Researcher: What surface does this nanobody cover on RlpA, a probable endolytic peptidoglycan transglycosylase from an Acidobacteriota bacterium?

The target, possibly a single domain of the protein: MVGIGLVLSATIPTVYAAQQVAGHPSVLDTQIGDATLYAARFEGRKTASGLIFEGDKAMAAHRTYPFGTVVRVTYLRNRRSVTVVIVDRGPYGKNRQEGAIIDLSPVAAKRLGMLRVGQARVKLEVLAWGNGKYLN

The starting nanobody: QVQLQESGGGLVQAGGSLRLSCAASGSDFRFISMGWYRQAPGKQRELVAVIIFEVPLYADSVKGRFTISRDNAKNTVYLQMDSLRPEDTAVYYCNARPLNNGGKDYWGQGTQVTVSS

Predicted starting complex, target first:
């Protein structure tokens, strides 16, 4: 690690020994909005990524994140979190108009404690971008 | 650097089973995903199964017949292939994606799977 000027002041070299913190991924993007639930009828169906939806896996839909993106979802009311993988597109329609930004599988919603209410205010934190090329 | 080595391919009759392995070797690495692609003669390479983070994911054509799993202590991904069909005949390639955003995917050299009718 080389000590390097911050924004110099043009007058002095800045030596800092910023401790690099290994072992923890950076948050690459953050959104706040509502999470909703996948309906039970989607079990076993092909998603927009071409991969099969399984309600007992931590899968989710998002309108724009590349397929394969890993997202930490935090329910703001209770501070519980779950990590999901984006495999599908949505939410659309009325749910979108009402502020939904992510549809969660039943197991993900259960881990968040939102299964009974069906809609919850969440924070999304992207931990790793997907390559968007898992399907065909 | 990292090298991926596939094993477990071979010739099997339809209805049979094979287990593919792919071991990652080299210096320290962390992979956000590991998985399997396949390419039959004259066709484009297609995804078979992948584990992203902790989530196993499958293409429609193999769901229910193939099971992907990962042994982090050995840096190895497996593909258990049951109820094999002639259309599963292909070269199977291991793929691994680094955790960091700037890393390239790593690919194995491939292992042949041939399913006779």
């Amino acid at each position: 690690m080389v000590g390097i000027g911050l924004v110099l002041s043009a007058t002095i070299p800045t030596v800092y020994a910023a401790q690099q913190v290994a072992g923890h991924p950076s948050v690459l993007d953050t959104q706040i909005g509502d999470a909703t639930l996948y309906a039970a009828r989607f079990e076993g169906r092909k998603t927009a990524s071409g991969l099969i939806f399984e309600g007992d896996k931590a899968m989710a839909a998002h309108r724009t994140y590349p397929f394969g993106t890993v997202v930490r979802v935090t329910y703001l009311r209770n501070r519980r979190s779950v990590t999901v993988v984006i495999v599908d597109r949505g939410p659309y329609g009325k749910n979108r108009q009402e502020g939904a930004i992510i549809d969660l599988s039943p197991v993900a919603a259960k881990r968040l404690g939102m299964l009974r209410v069906g809609q919850a205010r969440v924070k999304l934190e992207v931990l790793a971008w997907g390559n968007g090329k898992y399907l065909n | 650097q990292v090298q991926l080595q596939e094993s477990g391919g071979g010739l099997v009759q339809a209805g049979g089973s094979l287990r593919l392995s792919c071991a990652a070797s080299g210096s320290d690495f962390r992979f956000i995903s590991m998985g399997w692609y396949r390419q039959a003669p004259g066709k484009q390479r297609e995804l078979v199964a992948v584990i992203i983070f902790e989530v196993p994911l499958y293409a429609d054509s193999v769901k229910g017949r193939f099971t992907i799993s990962r042994d982090n202590a050995k840096n190895t991904v497996y593909l258990q292939m049951d109820s094999l069909r002639p259309e599963d005949t292909a070269v199977y390639y291991c793929n691994a994606r680094p955790l960091n955003n700037g890393g390239k995917d790593y690919w194995g050299q491939g292992t042949q799977v041939t399913v006779s009718s």

Modeller: It covers a largely hydrophobic patch of strands and loops. All structures and binding effects here come from computation rather than measurement. Numbering runs sequentially along each chain, without an antibody scheme.

The binder's CDR2 lies across target L51, A58, M59, V70, T83, V85 and V87, and its Y58 forms a backbone hydrogen bond with target I52. Binder L47, V50 and I52 gather around target Y134, while the framework's K63 makes a salt bridge with target E54. This design is the current lead, against which a change is judged.

Researcher: What does I52W do in the binder?

Modeller: It is predicted to diminish binding greatly. Binder I52, in CDR2, rests against target V85 and Y134, and with tryptophan the model cannot place the nanobody reliably. The double ring is probably too bulky for that space.

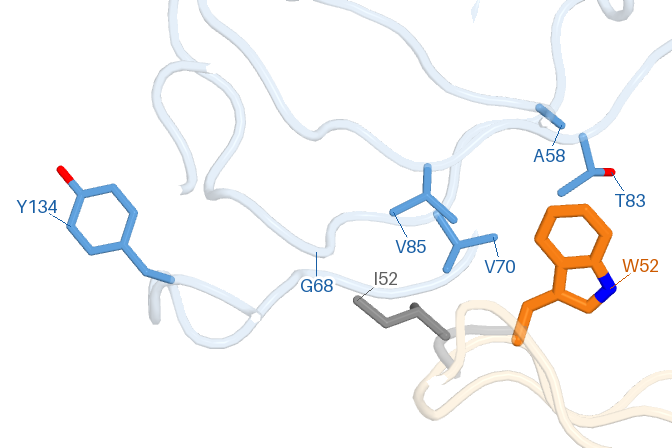
Binder I52W near target V85 and Y134, with the old side chain gray, the new one orange and target residues blue. Dashes in these pictures mark polar contacts in a single prediction; the discussion ignores those that don't recur across predictions.

Researcher: And I52M at the same position?

Modeller: That also scores far below the current lead, with no dependable pose. Methionine is close to isoleucine in volume, so the fit against target V85 and Y134 may depend on a branched, less flexible shape.

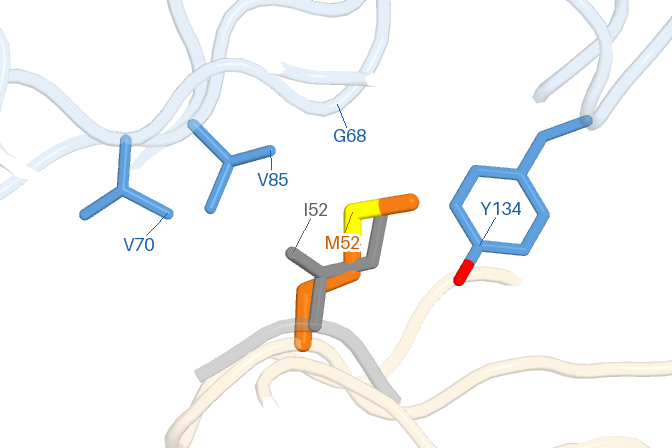
Binder I52M beside target G68, V70, V85 and Y134.

Researcher: How about V55A together with L57M?

Modeller: Predicted binding is much weaker. In CDR2, V55 touches target A58, M59 and V85, and L57 touches L51, M59 and V87. The variant's placement is uncertain. Alanine removes hydrophobic surface and methionine reshapes it, but either change could be responsible.

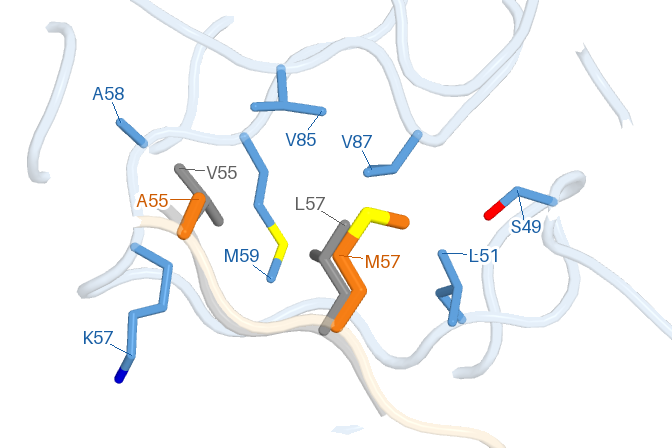
Binder V55A and L57M overlaid on the earlier pose, near target A58, M59, V85 and V87.

Researcher: What happens with V50L?

Modeller: The variant is predicted to bind far more weakly. Binder V50 in CDR2 sits against target Y134, and leucine yields no trustworthy arrangement. Even one added carbon may crowd the tyrosine or the binder residues around it.

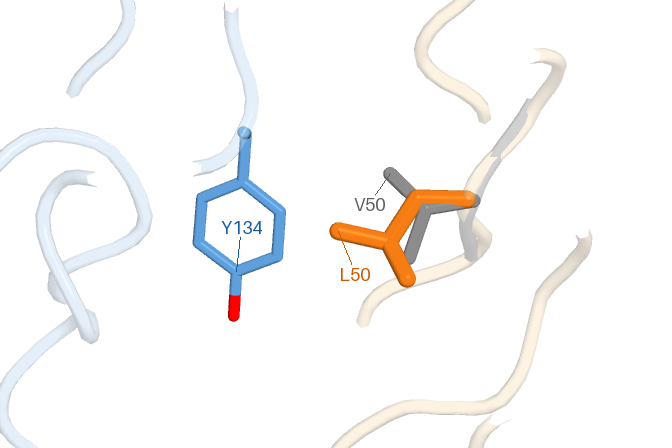
Binder V50L overlaid on the earlier pose, beside target Y134.

Researcher: The next step combines V50F and F53M.

Modeller: It scores well below the current lead. Binder V50 meets target Y134, and F53, also in CDR2, covers target V70 and T83. The variant docks without confidence. Crowding at position 50 would agree with the leucine result, though losing the ring at 53 could matter too.

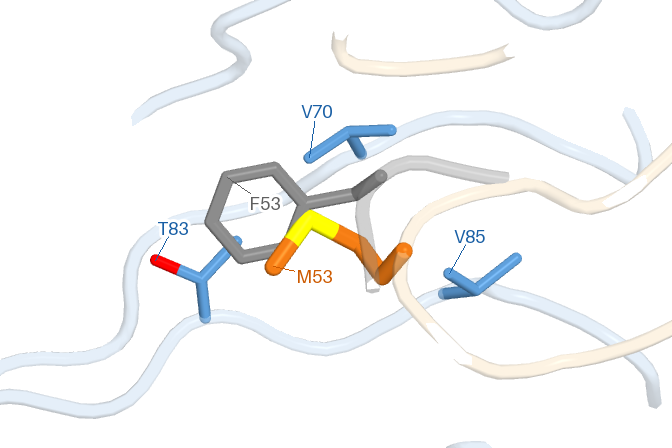
Binder F53M near target V70, T83 and V85.

Researcher: What about L57F with D105E?

Modeller: Together they are predicted to diminish binding sharply. Binder L57 nestles among target L51, M59 and V87, whereas D105 in CDR3 only grazes target N131. No reliable complex emerges. I suspect the rigid ring fits poorly, but this step cannot separate the changes.

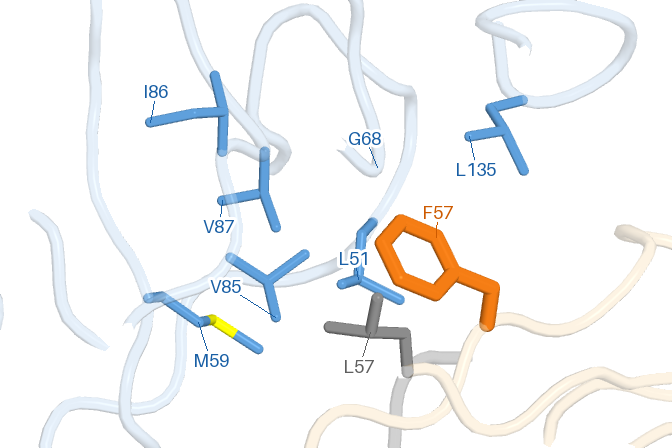
Binder L57F among target L51, M59, V85 and V87.

Researcher: Does R30N make a difference?

Modeller: Predicted binding is about the same, and the current lead stays. Binder R30 in CDR1 just brushes target G23, and asparagine makes no lasting contact. The arginine's length and charge apparently contribute little at this edge.

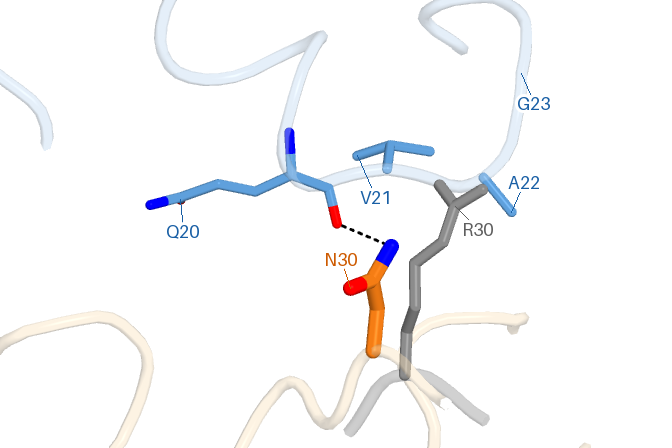
Binder R30N near target Q20, V21, A22 and G23.

Researcher: How does F53L fare by itself?

Modeller: It is predicted to bind more weakly. Leucine trades the ring's contacts with target V70 and T83 for T83, V84 and V85, and the nanobody shifts. Binder L47 and V50 lose target Y134, and binder I32 loses A128.

In exchange, binder F29 reaches target Q20, L47 reaches L135, and binder E54 forms a salt bridge with target R111. These evidently do not compensate, suggesting that the ring helps hold the original seating.

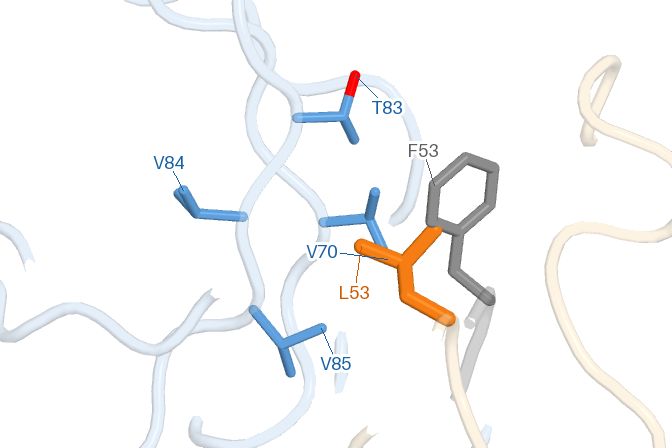
Binder F53L beside target V70, T83, V84 and V85.

Researcher: And L57F paired with D105S?

Modeller: That pair scores far below the current lead. The binder again has no convincing pose to replace L57's fit against target L51, M59 and V87. Since D105 hardly reaches target N131 and both pairs share L57F, phenylalanine is the likelier cause, although it is never tested alone.

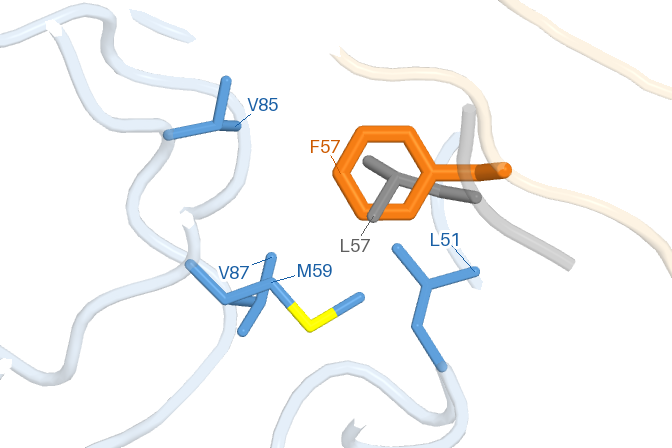
Binder L57F near target L51, M59, V85 and V87.

Researcher: What comes of Y58L and N101M?

Modeller: Predicted binding is much weaker. Binder Y58 in CDR2 has the backbone hydrogen bond to target I52, while leucine only skims target L51 and I52. In CDR3, methionine loses N101's faint contact with target W129. Leucine has the same backbone groups as tyrosine, so the missing bond suggests altered local seating, which either change could cause.

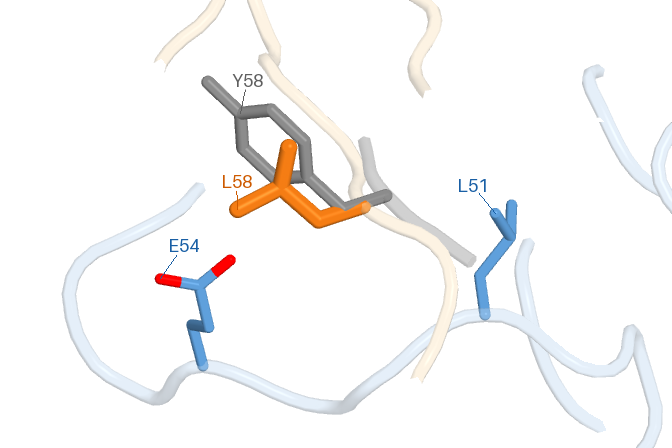
Binder Y58L near target L51 and E54.

Researcher: What is the effect of S33M?

Modeller: It is predicted to diminish binding substantially. Binder S33 in CDR1 has no persistent target contact, and methionine reaches target Y134. That added contact does not explain the loss, though a long side chain might disturb the packing already around the tyrosine.

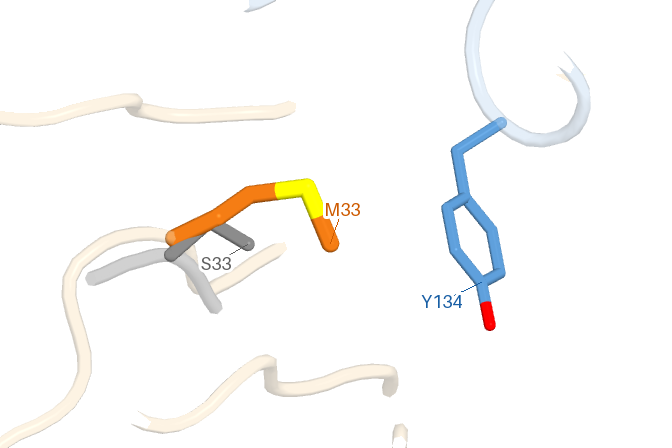
Binder S33M beside target Y134.

Researcher: Back at binder position 52, what does I52V do?

Modeller: The variant is predicted to bind far more weakly, and its position is unresolved. Valine keeps the branching but has one carbon fewer to offer target V85 and Y134. Alongside tryptophan and methionine, this suggests that both size and shape matter.

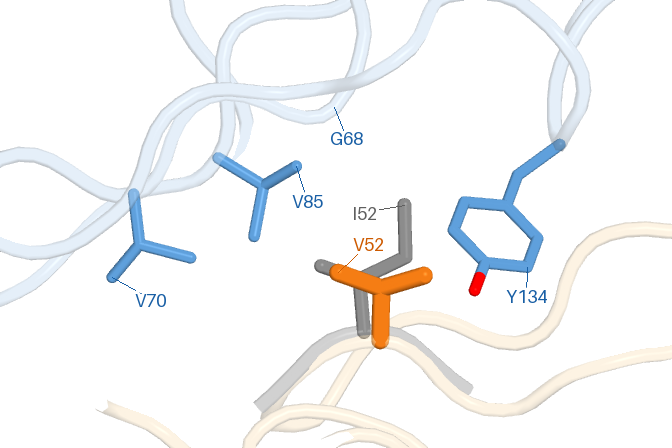
Binder I52V among target G68, V70, V85 and Y134.

Researcher: And F53Y?

Modeller: It scores above the current lead and takes its place, so Y53 is carried forward. Tyrosine covers target V70 and T83 just as phenylalanine does. It preserves the ring that leucine lacks and adds a hydroxyl, which might suit a partly exposed site. The contacts themselves do not account for the gain.

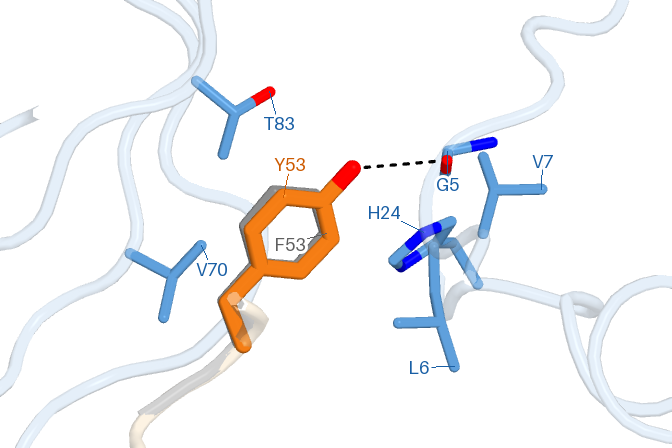
Binder F53Y near target V70 and T83, with the earlier binder overlaid on the variant's pose.

Researcher: On that background, what about I52F with D105E?

Modeller: Predicted binding is far weaker. In the current lead, binder I52 touches target G68 as well as V85 and Y134, and D105 still scarcely meets N131. The variant has no credible pose. A poorly fitting ring would match the other results at 52, but D105E may contribute.

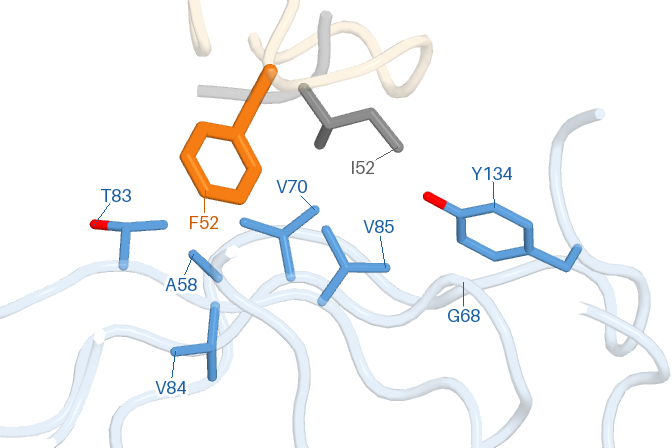
Binder I52F among target G68, V70, V85 and Y134.

Researcher: What does N101E do alone?

Modeller: This change is predicted to diminish binding greatly. Binder N101 in CDR3 now lies against target L28. With glutamate, the nanobody adopts a different pose, where that residue only brushes target R111. A negative charge may be unwelcome beside the hydrophobic leucine.

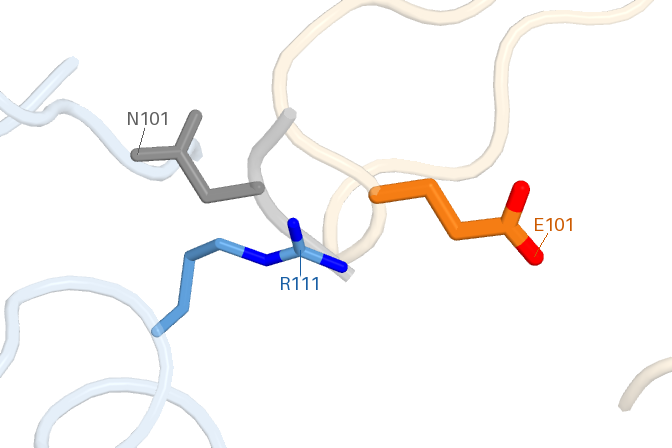
Binder N101E near target R111, with the earlier binder overlaid on the variant's pose.

Researcher: How do Y53G and E54D fare together?

Modeller: They score far below the current lead and leave the docking uncertain. Glycine removes the ring covering target V70 and T83 and makes CDR2 more flexible. Binder E54 has no stable target contact, so Y53G is the more plausible cause, though it is not isolated.

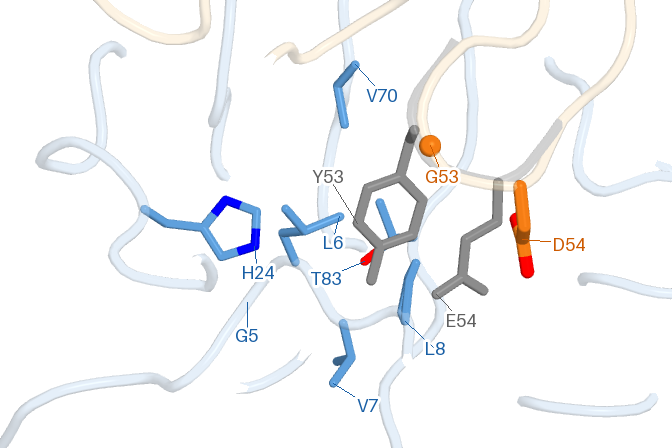
Binder Y53G and E54D overlaid on the earlier pose, near target V70 and T83.

Researcher: What about D28L with Y58R?

Modeller: That variant is predicted to bind more tightly and becomes the current lead, with both changes kept. Binder R58 retains the backbone hydrogen bond to target I52 and adds a salt bridge with target E54. Binder K63 gives up E54 and hydrogen-bonds to the backbone of target G44, while binder V55 loses target M59.

Position 28 in CDR1 makes no sustained contact as either aspartate or leucine. The new charge pairing is the more visible explanation, but this step cannot divide the credit.

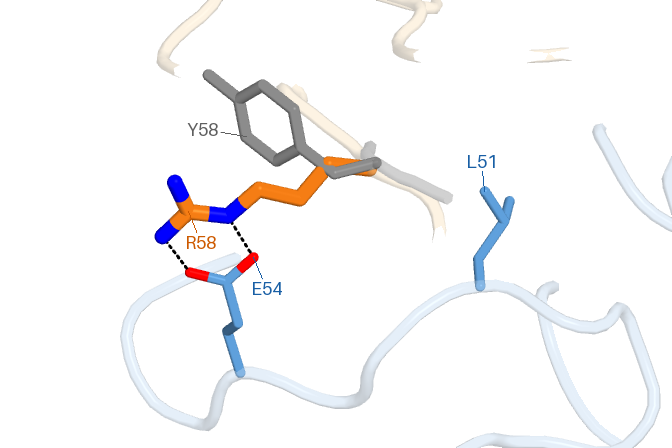
Binder Y58R near target L51 and E54.

Researcher: And R58M from there?

Modeller: Predicted binding is weaker, so arginine stays. Methionine keeps the backbone bond to target I52 but cannot form the salt bridge with target E54. Because only this residue changes, the result supports a role for the positive charge, while leaving the value of D28L unknown.

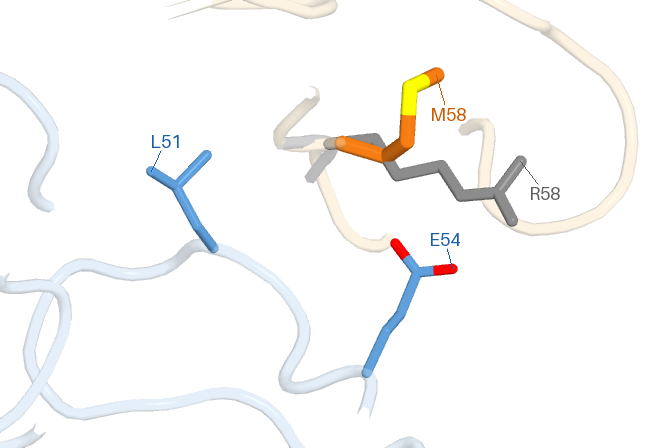
Binder R58M near target L51 and E54.

Researcher: Which design comes out best overall?

Modeller: The one carrying D28L, F53Y and Y58R. It scores far above the start, and its predicted interface is confident.

Its sequence is: QVQLQESGGGLVQAGGSLRLSCAASGSLFRFISMGWYRQAPGKQRELVAVIIYEVPLRADSVKGRFTISRDNAKNTVYLQMDSLRPEDTAVYYCNARPLNNGGKDYWGQGTQVTVSS

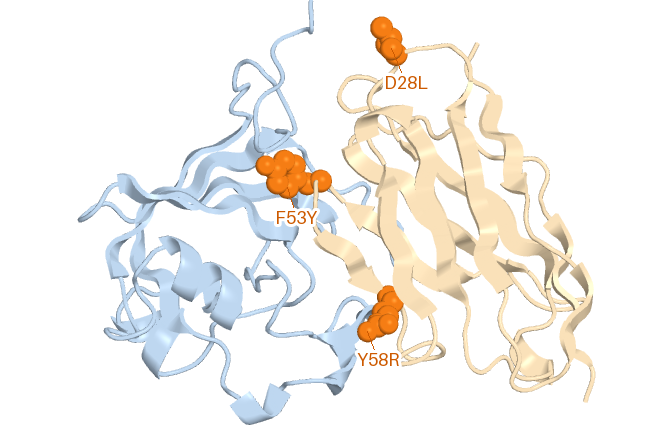
The final complex, with the target pale blue, the binder pale orange and side chains that differ from the start as orange spheres.

Researcher: So what does this target want from a binder?

Modeller: The predictions favor a closely fitted hydrophobic CDR2 with a polar anchor beside it. Binder position 52 prefers isoleucine against target V85 and Y134. Position 53 prefers an aromatic ring, tyrosine most of those tried, over target V21, V70 and T83. V55 against target A58 and V85, and L57 against L51, M59 and V87, look worth keeping, although their replacements all come in pairs. At 58, arginine combines a backbone bond to target I52 with a salt bridge to target E54.

Around that core, binder I32 and L99 meet target V21, L47 meets L51 and Y134, and K63 bonds to G44, though no change tests these positions.

The predictions argue against enlarging binder V50 or S33 near target Y134, resizing or reshaping binder I52, removing the ring at 53, losing the charge at 58, or placing glutamate at 101. They also cast doubt on a ring at 57. On this surface, matching the available shape appears to matter more than adding hydrophobic bulk.